An aspartate in a loop of the target, a DUF429 domain-containing protein from Roseivirga, offered a negative charge at a site that also held methionine, aromatic and basic side chains. The binder was a nanobody, numbered here sequentially along its chain, as is the target. All structures and binding effects described below were calculated, and none was measured.

Target sequence: MVCGIDYGSKMAGTTSVCYIKEGVVKIERSTKKQDADAMILAFCQREQPELIALDAPLSLPGVYSAKDGFQDYFYRVCDKELKAMSPMFLGGLTARAMKLKAMLSEIKIIEAYPVFRAKALELHKFGYRGKTPDIKAILNKLGGVFATAEILSSHDMDALLCLEIGQRFLQKKTQRSGLVEEGVIYY

Starting nanobody: EVQLVESGGGLVQPGGSLRLSCAASGRTLSDFVTAWFRQAPGQEREFVAGISADGSITLYADSVRGRFTNSRDNSKNTLYLQMNSLRAEDTAVYYCAAGDPSDSKYMLLSDSYAYWGQGTLVTVSS

The predicted pose of the binder on its target:
């Protein structure tokens, strides 16, 4: 089973976990003052996903590794190619995501970029990340089981896009950016 | 819901300075990641400068680094862009934008911002 995660601040109530169970999309949401990392760990123990598509950096620039050939202290190749924020400037978010990956070492976790997937699907035409998104039209564009989703926030929508990326990853239909030895973003 | 109103644009000679203001109402700017974008005729809107909601991250486009200073005054609920050493290529409509603070990882992308001002024109011409 695959899940997609829009990874937010630890205690802000901005993390959504999206997965498919019994033919429908389910979404688990953090709340204010709830530890989002604890919620994800509990979810993984309960549902035991085989793949997590996570919207957060999962590695540092290659210069921090023992391998030669890297000189950039702030950006990975994938960050430069996709105009993503530096893992170093994201600070604690990167640290939490890398720690979470280490704690879940038995589960495959990929770095996903839902905004680039939304761009490829032209979801801005339906108000993606706008003031009044046409949720029904976006869900219809995704189709299939994704149309069963009950979206309450942009975090839910991005988690759903991460789930869609994770499913395409298993089908070997994702695009990717970056170097395996430094970090790869799927979209 | 936040409303954003830019001001301070105008005509300036090359090498001159302008200070743009973005007054926010409805909600406090510290609830948002905030940024300035600009758009020249026939061009796509491009990132100029941004500030994370807690102010811990400030980022500038390479084309303006060292010349522009982005700042936020939470007591006045106002974002500022101090533009020095202006060049003809800085001519554009400048927009103030605000987005969800959890989306600072997408600070450089205009699609990450839900709230926009109407823009203020800056013309750099001799």
């Amino acid at each position: 089973m695959v899940c997609g995660i829009d990874y937010g601040s630890k205690m802000a109530g901005t993390t959504s976990v999206c997965y498919i169970k019994e033919g429908v999309v389910k979404i688990e949401r953090s709340t204010k003052k709830q530890d989002a990392d604890a919620m994800i760990l509990a979810f993984c123990q309960r549902e035991q996903p085989e793949l997590i598509a996570l919207d957060a950096p999962l590695s540092l620039p290659g210069v921090y590794s023992a391998k030669d050939g890297f000189q950039d202290y702030f950006y990975r190749v994938c960050d430069k190619e996709l105009k993503a924020m530096s893992p170093m400037f994201l600070g604690g978010l990167t640290a939490r995501a890398m720690k979470l990956k280490a704690m879940l070492s038995e589960i495959k976790i990929i770095e996903a970029y839902p905004v680039f997937r939304a761009k490829a699907l032209e979801l801005h035409k339906f108000g993606y990340r706008g003031k009044t998104p046409d949720i029904k039209a976006i869900l219809n564009k995704l189709g299939g089981v994704f149309a069963t989703a009950e979206i309450l926030s942009s975090h839910d929508m991005d988690a759903l896009l991460c789930l869609e990326i994770g499913q395409r990853f298993l089908q070997k239909k994702t695009q990717r950016s970056g170097l395996v030895e430094e970090g790869v973003i799927y979209y | 819901e936040v409303q954003l109103v830019e001001s301070g644009g105008g005509l300036v000679q090359p090498g001159g300075s302008l200070r743009l203001s973005c007054a926010a109402s409805g909600r406090t700017l510290s609830d948002f990641v905030t940024a300035w974008f600009r758009q020249a005729p026939g061009q796509e809107r491009e990132f100029v400068a941004g500030i994370s909601a807690d102010g811990s991250i400030t980022l500038y486009a390479d084309s303006v680094r060292g010349r522009f200073t982005n700042s936020r005054d939470n007591s006045k609920n106002t974002l500022y862009l101090q533009m020095n050493s202006l060049r003809a290529e800085d001519t554009a409509v400048y927009y103030c934008a605000a987005g969800d603070p959890s989306d600072s990882k997408y600070m450089l992308l205009s699609d990450s911002y839900a709230y926009w001002g109407q823009g203020t024109l800056v013309t750099v011409s001799s």

In the starting model, the nanobody's CDR2 lay against target M85 and F89, while its CDR3 reached that aspartate, D55, and extended to target K83, R129 and H155. Each step was compared with the parent sequence, the best design up to that point.

The first step combined L59I in CDR2 with D100W and L108F in CDR3 and gave a poorer predicted binder. Binder L59 had rested on target M85 and F89, and L108 on target K83, while D100 only grazed target S154 and H155. The larger aromatic rings may have fitted badly, but the variant could not be placed reliably, and no single mutation could be blamed.

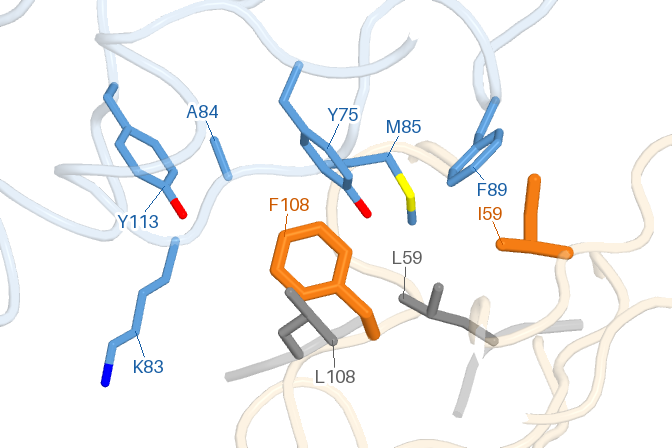
L108F and L59I near target K83, M85 and F89, with old side chains in gray, new ones in orange and target residues in blue. Dashes in these pictures mark polar contacts in a single prediction; the description keeps to bonds found in a majority of the models.

Next, D100Y, D103N and Y113E, all in CDR3, were predicted to weaken binding greatly. Binder D100 and Y113 were marginal at the interface, but D103 had formed a salt bridge with target R129, despite lying near the like charge of target D158. Asparagine keeps roughly the shape of aspartate without its charge, so losing that bridge may have contributed. No dependable complex emerged.

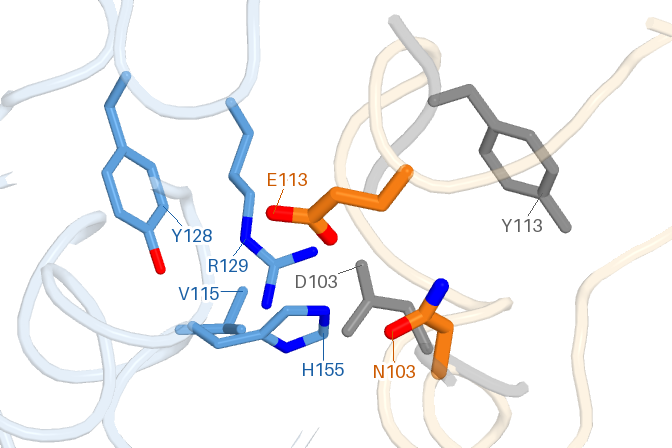
D103N and Y113E with target V115, Y128, R129 and H155.

The single CDR3 mutation K105N was predicted to be severely damaging, leaving no credible pose. The lysine had formed salt bridges with target D6 and D55, hydrogen-bonded to the backbone of target Y7, D55 and M85, and packed against target L90. Short, neutral asparagine presumably could neither reach the acidic groups nor balance their charge. Because nothing else changed, this step tied the loss to position 105.

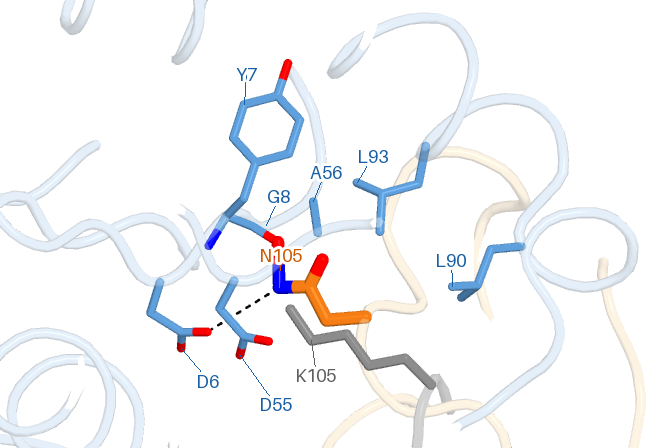
K105N with target D6, Y7, D55 and L90.

Combining D103S, Y106I and S112F in CDR3 produced a much poorer predicted binder. Binder Y106 had hydrogen-bonded to target D55 and packed against target Y113, V115 and R129, an arginine that D103 paired with and S112 brushed. The mutations removed a charge and a hydroxyl group that had been in use, and added a bulky ring nearby. With the pose uncertain, these effects could not be separated.

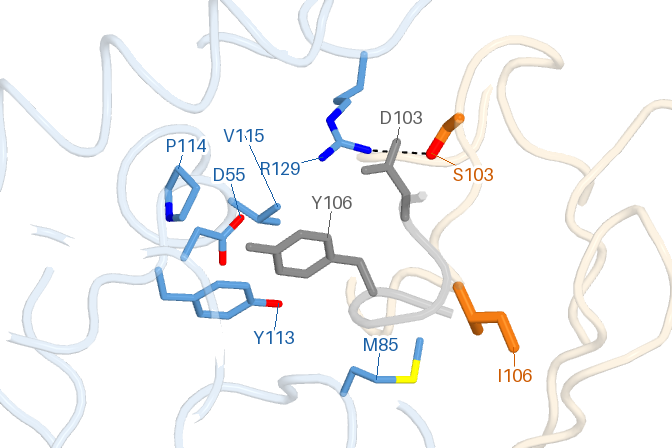
Y106I and D103S with target D55, Y113, V115 and R129.

P101A, a lone change in CDR3, was predicted to strengthen binding, and the variant became the parent sequence. Neither proline nor alanine held a steady contact with the target, so the contacts did not explain the gain. Proline restricts the backbone, and removing it may have let the loop settle more comfortably.

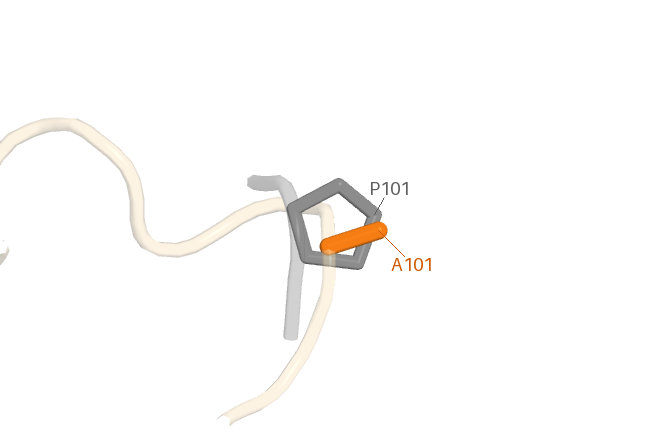
P101A, with no target residue close enough to be drawn.

On this background, the CDR3 mutations S102Y, K105R and A114H were predicted to be highly damaging. Binder S102 had packed on target T14 and hydrogen-bonded to target H155, while A114 lay against target G130. Both small residues gave way to rings. Arginine preserved the charge at 105, although its broad, flat end might not suit the lysine's niche by target D6 and D55. No trustworthy pose was available to test these ideas.

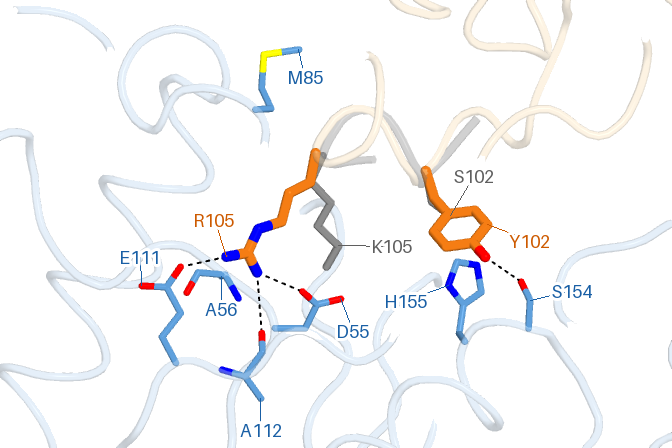
K105R and S102Y with target D55, E111, S154 and H155.

S102D, M107A and A114D, again in CDR3, also made a far poorer predicted binder, with no settled pose. Shortening binder M107 removed much of the side chain that had lain against target M85. The aspartates put charges where small neutral residues had met target T14, H155 and G130. Either lost packing or the cost of burying charge could have been responsible.

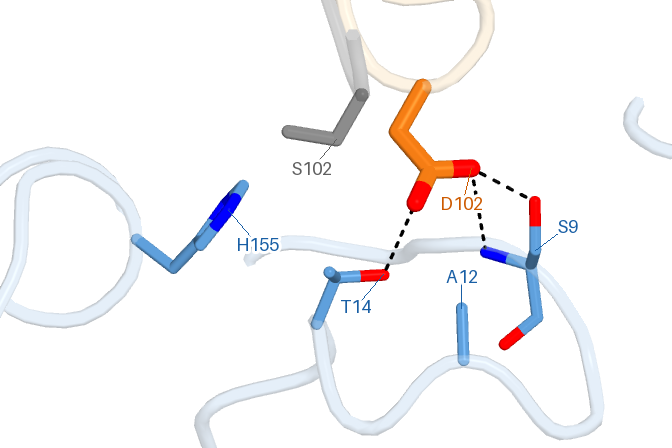
S102D with target S9, A12, T14 and H155.

A step joining S104F, Y106V and D111S in CDR3 was predicted to weaken binding sharply. Binder S104 had only skimmed target M85 and L90, and D111 made slight contact with target K119 and R129. Valine could not reproduce the hydrogen bond from Y106 to target D55, and phenylalanine may have crowded position 104. The model gave no firm placement to distinguish the possibilities.

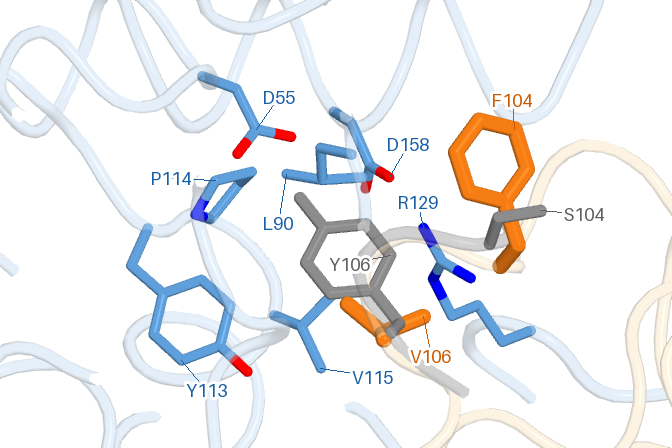
Y106V and S104F with target D55, L90, Y113, V115 and R129.

The CDR3 trio D100E, S104G and L109Q was predicted to be advantageous and was carried into the parent sequence. Binder L109 had packed against target K83, Y113 and V115. Glutamine instead hydrogen-bonded to the backbone of target L82 and K83 and to target Y113 and K119, suggesting that this patch suited an amide able to both donate and accept hydrogen bonds. E100 and G104 remained peripheral, though their share of the gain was unknown. The improvement came even though binder S102 lost its hydrogen bond to target H155 and D103 its salt bridge to target R129, so neither link appeared indispensable.

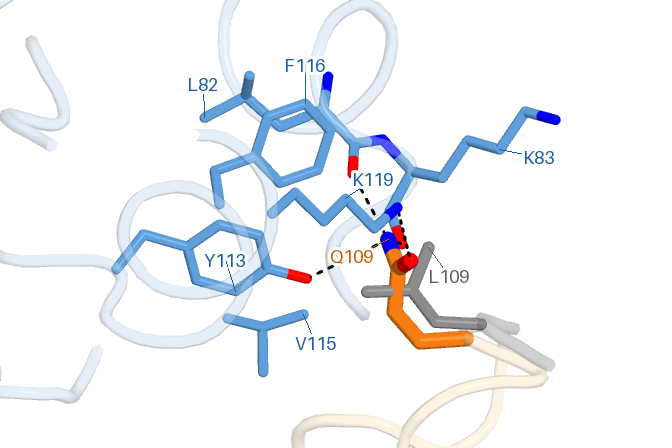
L109Q with target L82, K83, Y113 and K119.

D103M, Y113E and A114L were then introduced together in CDR3, giving a much poorer predicted binder that could not be positioned with confidence. Binder D103 now only grazed target Y7, G8, S9, L90 and L93, and binder Y113 hardly reached target R129. Leucine may have been too large where A114 met target G130, but these modest contacts offered no clear explanation.

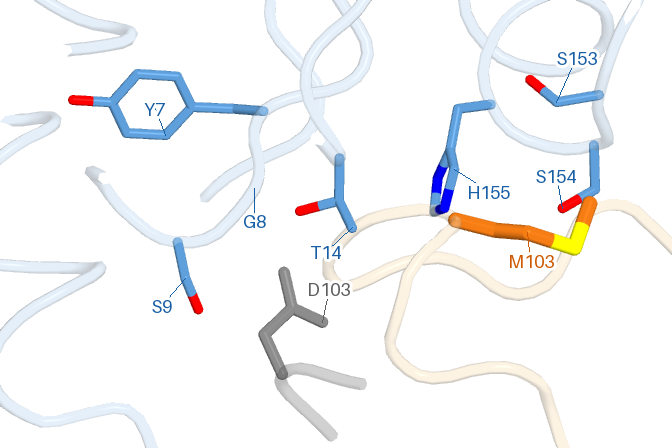
D103M laid onto the parent's pose, with target Y7, G8, S9 and H155.

On its own, L108A in CDR3 was predicted to weaken binding. Leucine had packed against target K83, whereas alanine made no lasting contact. The neighboring Q109 also lost its hydrogen bond to the backbone of target L82, although binder A114 gained packing on target K131. A lysine's hydrocarbon stem is a useful packing surface, and covering it at K83 probably helped to steady this stretch of CDR3.

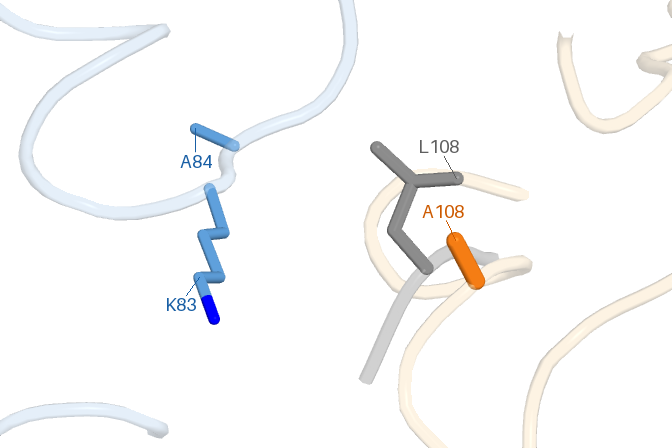
L108A with target K83 and A84.

Another single CDR3 mutation, Q109W, yielded a poorer predicted binder. Tryptophan kept the hydrogen bonds to target Y113 and the K83 backbone, and packed on target K83, V115, F116 and K119. However, it lost the hydrogen bonds to target K119 and the L82 backbone. Its ring nitrogen can donate a hydrogen bond but cannot accept one from lysine, and the added packing apparently did not repay the lost polar fit.

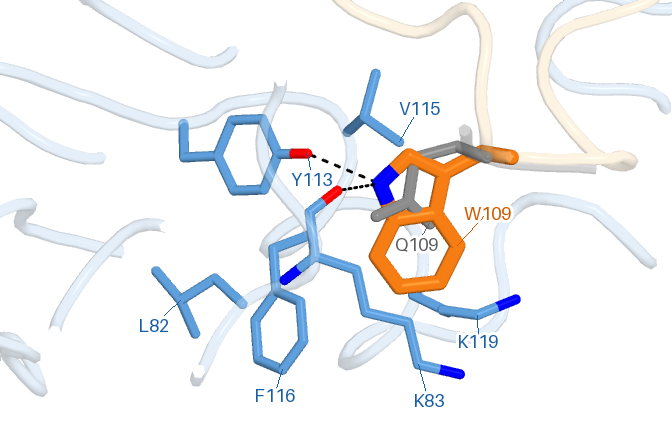
Q109W with target L82, K83, Y113, F116 and K119.

The CDR3 set K105I, D111E and Y115A was predicted to be very damaging and left the pose unresolved. Isoleucine could not replace the salt bridges from K105 to target D6 and D55, which agreed with the result for K105N. Alanine also removed the binder ring that had packed on target K131, while D111E lengthened a side chain making only faint contacts. Their separate costs remained unknown.

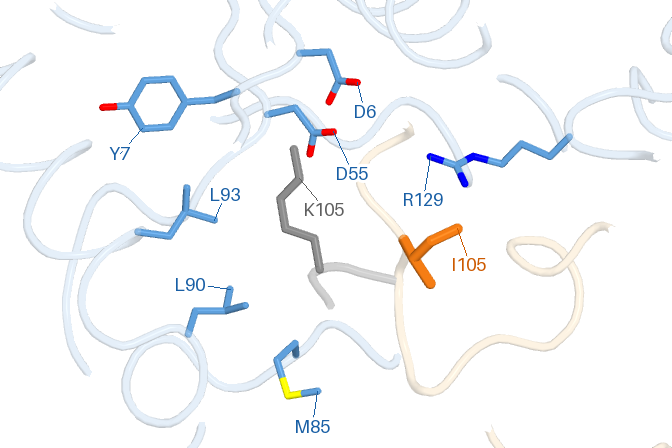
K105I laid onto the parent's pose, with target D6, Y7, D55 and L90.

With E100T, G104L and S112D in CDR3, binding was predicted to weaken. Binder residue 100 shifted its light contact from target S154 to R129 and G130. L104 packed on target M85 and L90, which glycine had scarcely reached. D112 kept the serine's packing on target R129 and added V115, but formed no salt bridge. The extra contacts did not account for the decline, which may have reflected lost glycine flexibility or an unpaired charge.

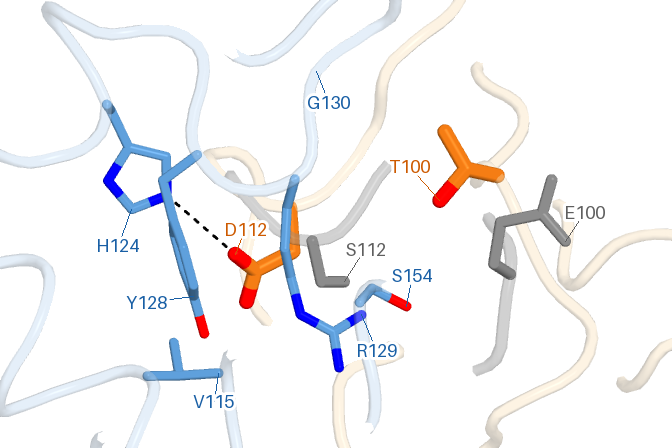
S112D and E100T with target V115, R129, G130 and S154.

L59G in CDR2, together with Y106Q and L108M in CDR3, gave a better predicted binder, which became the parent sequence. Flexible M108 extended the leucine's contact with target K83 to target Y75 and M85. G59 largely withdrew from target M85 and F89, but the binder's framework engaged them, with F47 packing on M85 and Y60 on F89. The Y60 backbone also hydrogen-bonded to target Y75. Removing the leucine at 59 may have allowed this closer approach.

Meanwhile, Q106 retained only the tyrosine's packing on target V115, showing that the hydrogen bond to target D55 was dispensable in this setting. Binder K105 gave up its salt bridge to target D6 and its bonds to the Y7 and D55 backbone, and now paired with target D55 and E111. The gain belonged to the whole rearrangement, since none of the mutations was tested alone.

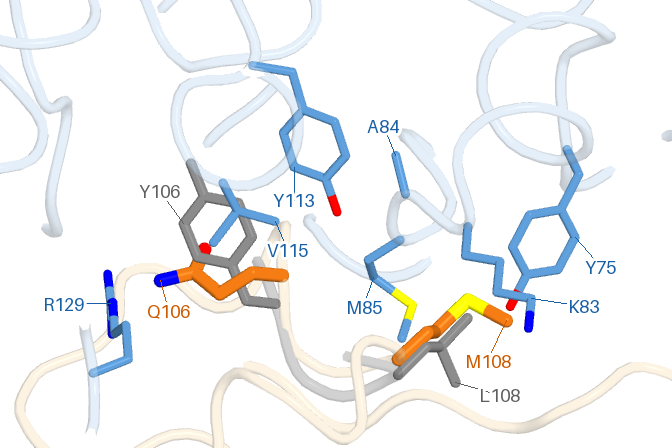
Y106Q and L108M with target Y75, K83, M85 and V115.

The next step, A101P, Q109N and A114D in CDR3, was predicted to weaken binding severely, and no reliable complex was found. It restored the proline whose removal had helped earlier. Asparagine, one carbon shorter than Q109, may have failed to span target K119 and the backbone of L82 and K83. Aspartate also replaced the alanine nestled against target G130 and K131, so several causes were plausible.

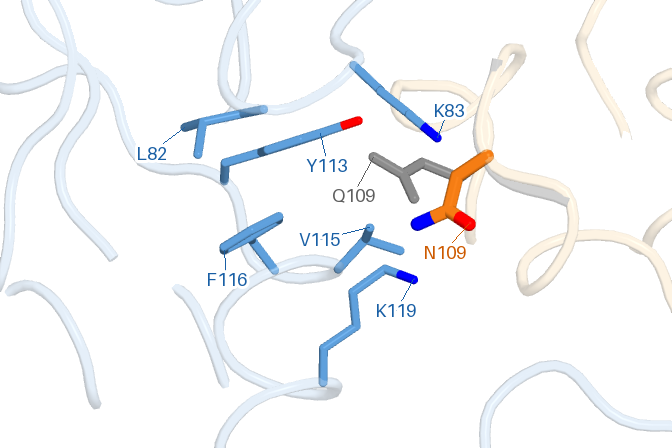
Q109N laid onto the parent's pose, with target L82, K83, V115 and K119.

Introducing D103L, K105W and Y115F in CDR3 resulted in a far poorer predicted binder without a convincing pose. Leucine removed a binder charge that lay unfavorably close to target D6 and D55, and phenylalanine kept a ring for packing on target K131. Tryptophan, however, replaced the lysine that paired with target D55 and E111 amid A56, A84, L90 and Y113. Given K105N, this was the likeliest cause.

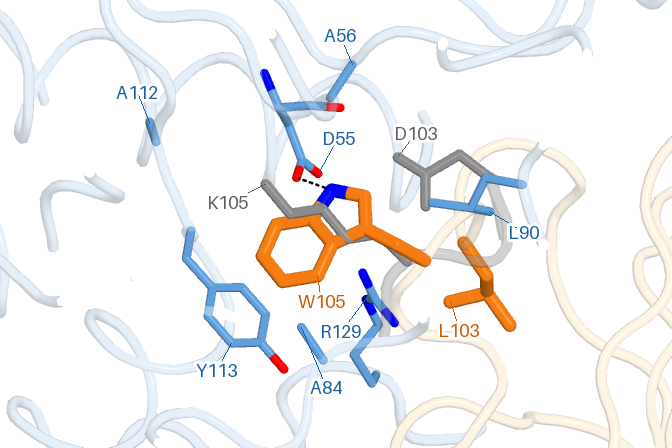
K105W and D103L with target D55, A56, A84, L90 and Y113.

I57Y in CDR2, with G104T and S112A in CDR3, was predicted to be strongly damaging. Binder I57 had packed on target L90, G104 lay lightly against target M85 and L90, and S112 brushed target V115 and R129. Enlarging both residues near L90 may have crowded that surface, although the variant's placement was too uncertain to tell.

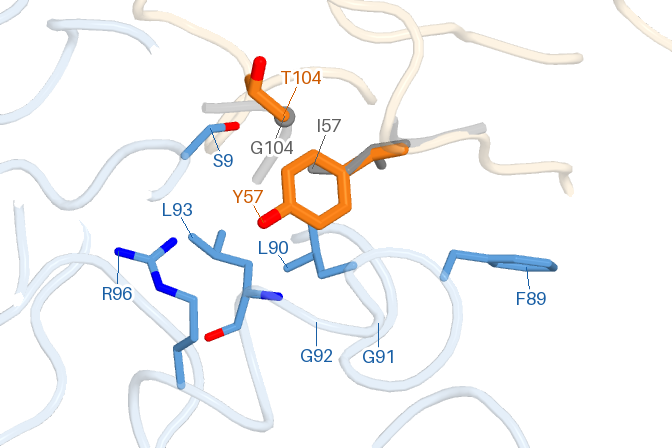
I57Y and G104T laid onto the parent's pose, with target F89, L90, G91 and L93.

The best design overall carried L59G, D100E, P101A, S104G, Y106Q, L108M and L109Q. It was a far better predicted binder than the starting nanobody, and its interface was modelled with confidence.

Final nanobody: EVQLVESGGGLVQPGGSLRLSCAASGRTLSDFVTAWFRQAPGQEREFVAGISADGSITGYADSVRGRFTNSRDNSKNTLYLQMNSLRAEDTAVYYCAAGEASDGKQMMQSDSYAYWGQGTLVTVSS

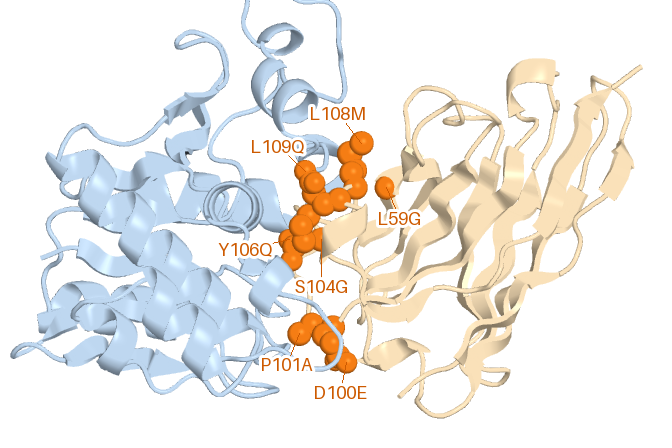
The whole final complex, with the target in pale blue, the binder in pale orange and side chains that differ from the start as orange spheres.

For this target, the predictions favored a lysine at binder position 105, reaching the acidic pocket around target D55 and E111. Every variant that replaced it fared much worse, although only asparagine was tested alone. They also favored glutamine at 109, hydrogen-bonding to target K119 and the L82 and K83 backbone, and a long nonpolar side chain at 108 to cover target K83. Binder F47, I57, Y60, R65, M107 and M108 together covered the surface formed by target F74, Y75, M85, F89 and L90. At the other edge, binder D111 paired with target K119, while A114 and Y115 packed by target K131.

Alanine was preferred to proline at binder position 101. Small residues at 59, 104 and 114 and glutamine at 106 belonged to the best design, though the evidence for them came only from combined mutations. The predictions argued against removing the charge at 105, trimming 108 to alanine, or exchanging the hydrogen bonds of 109 for aromatic bulk.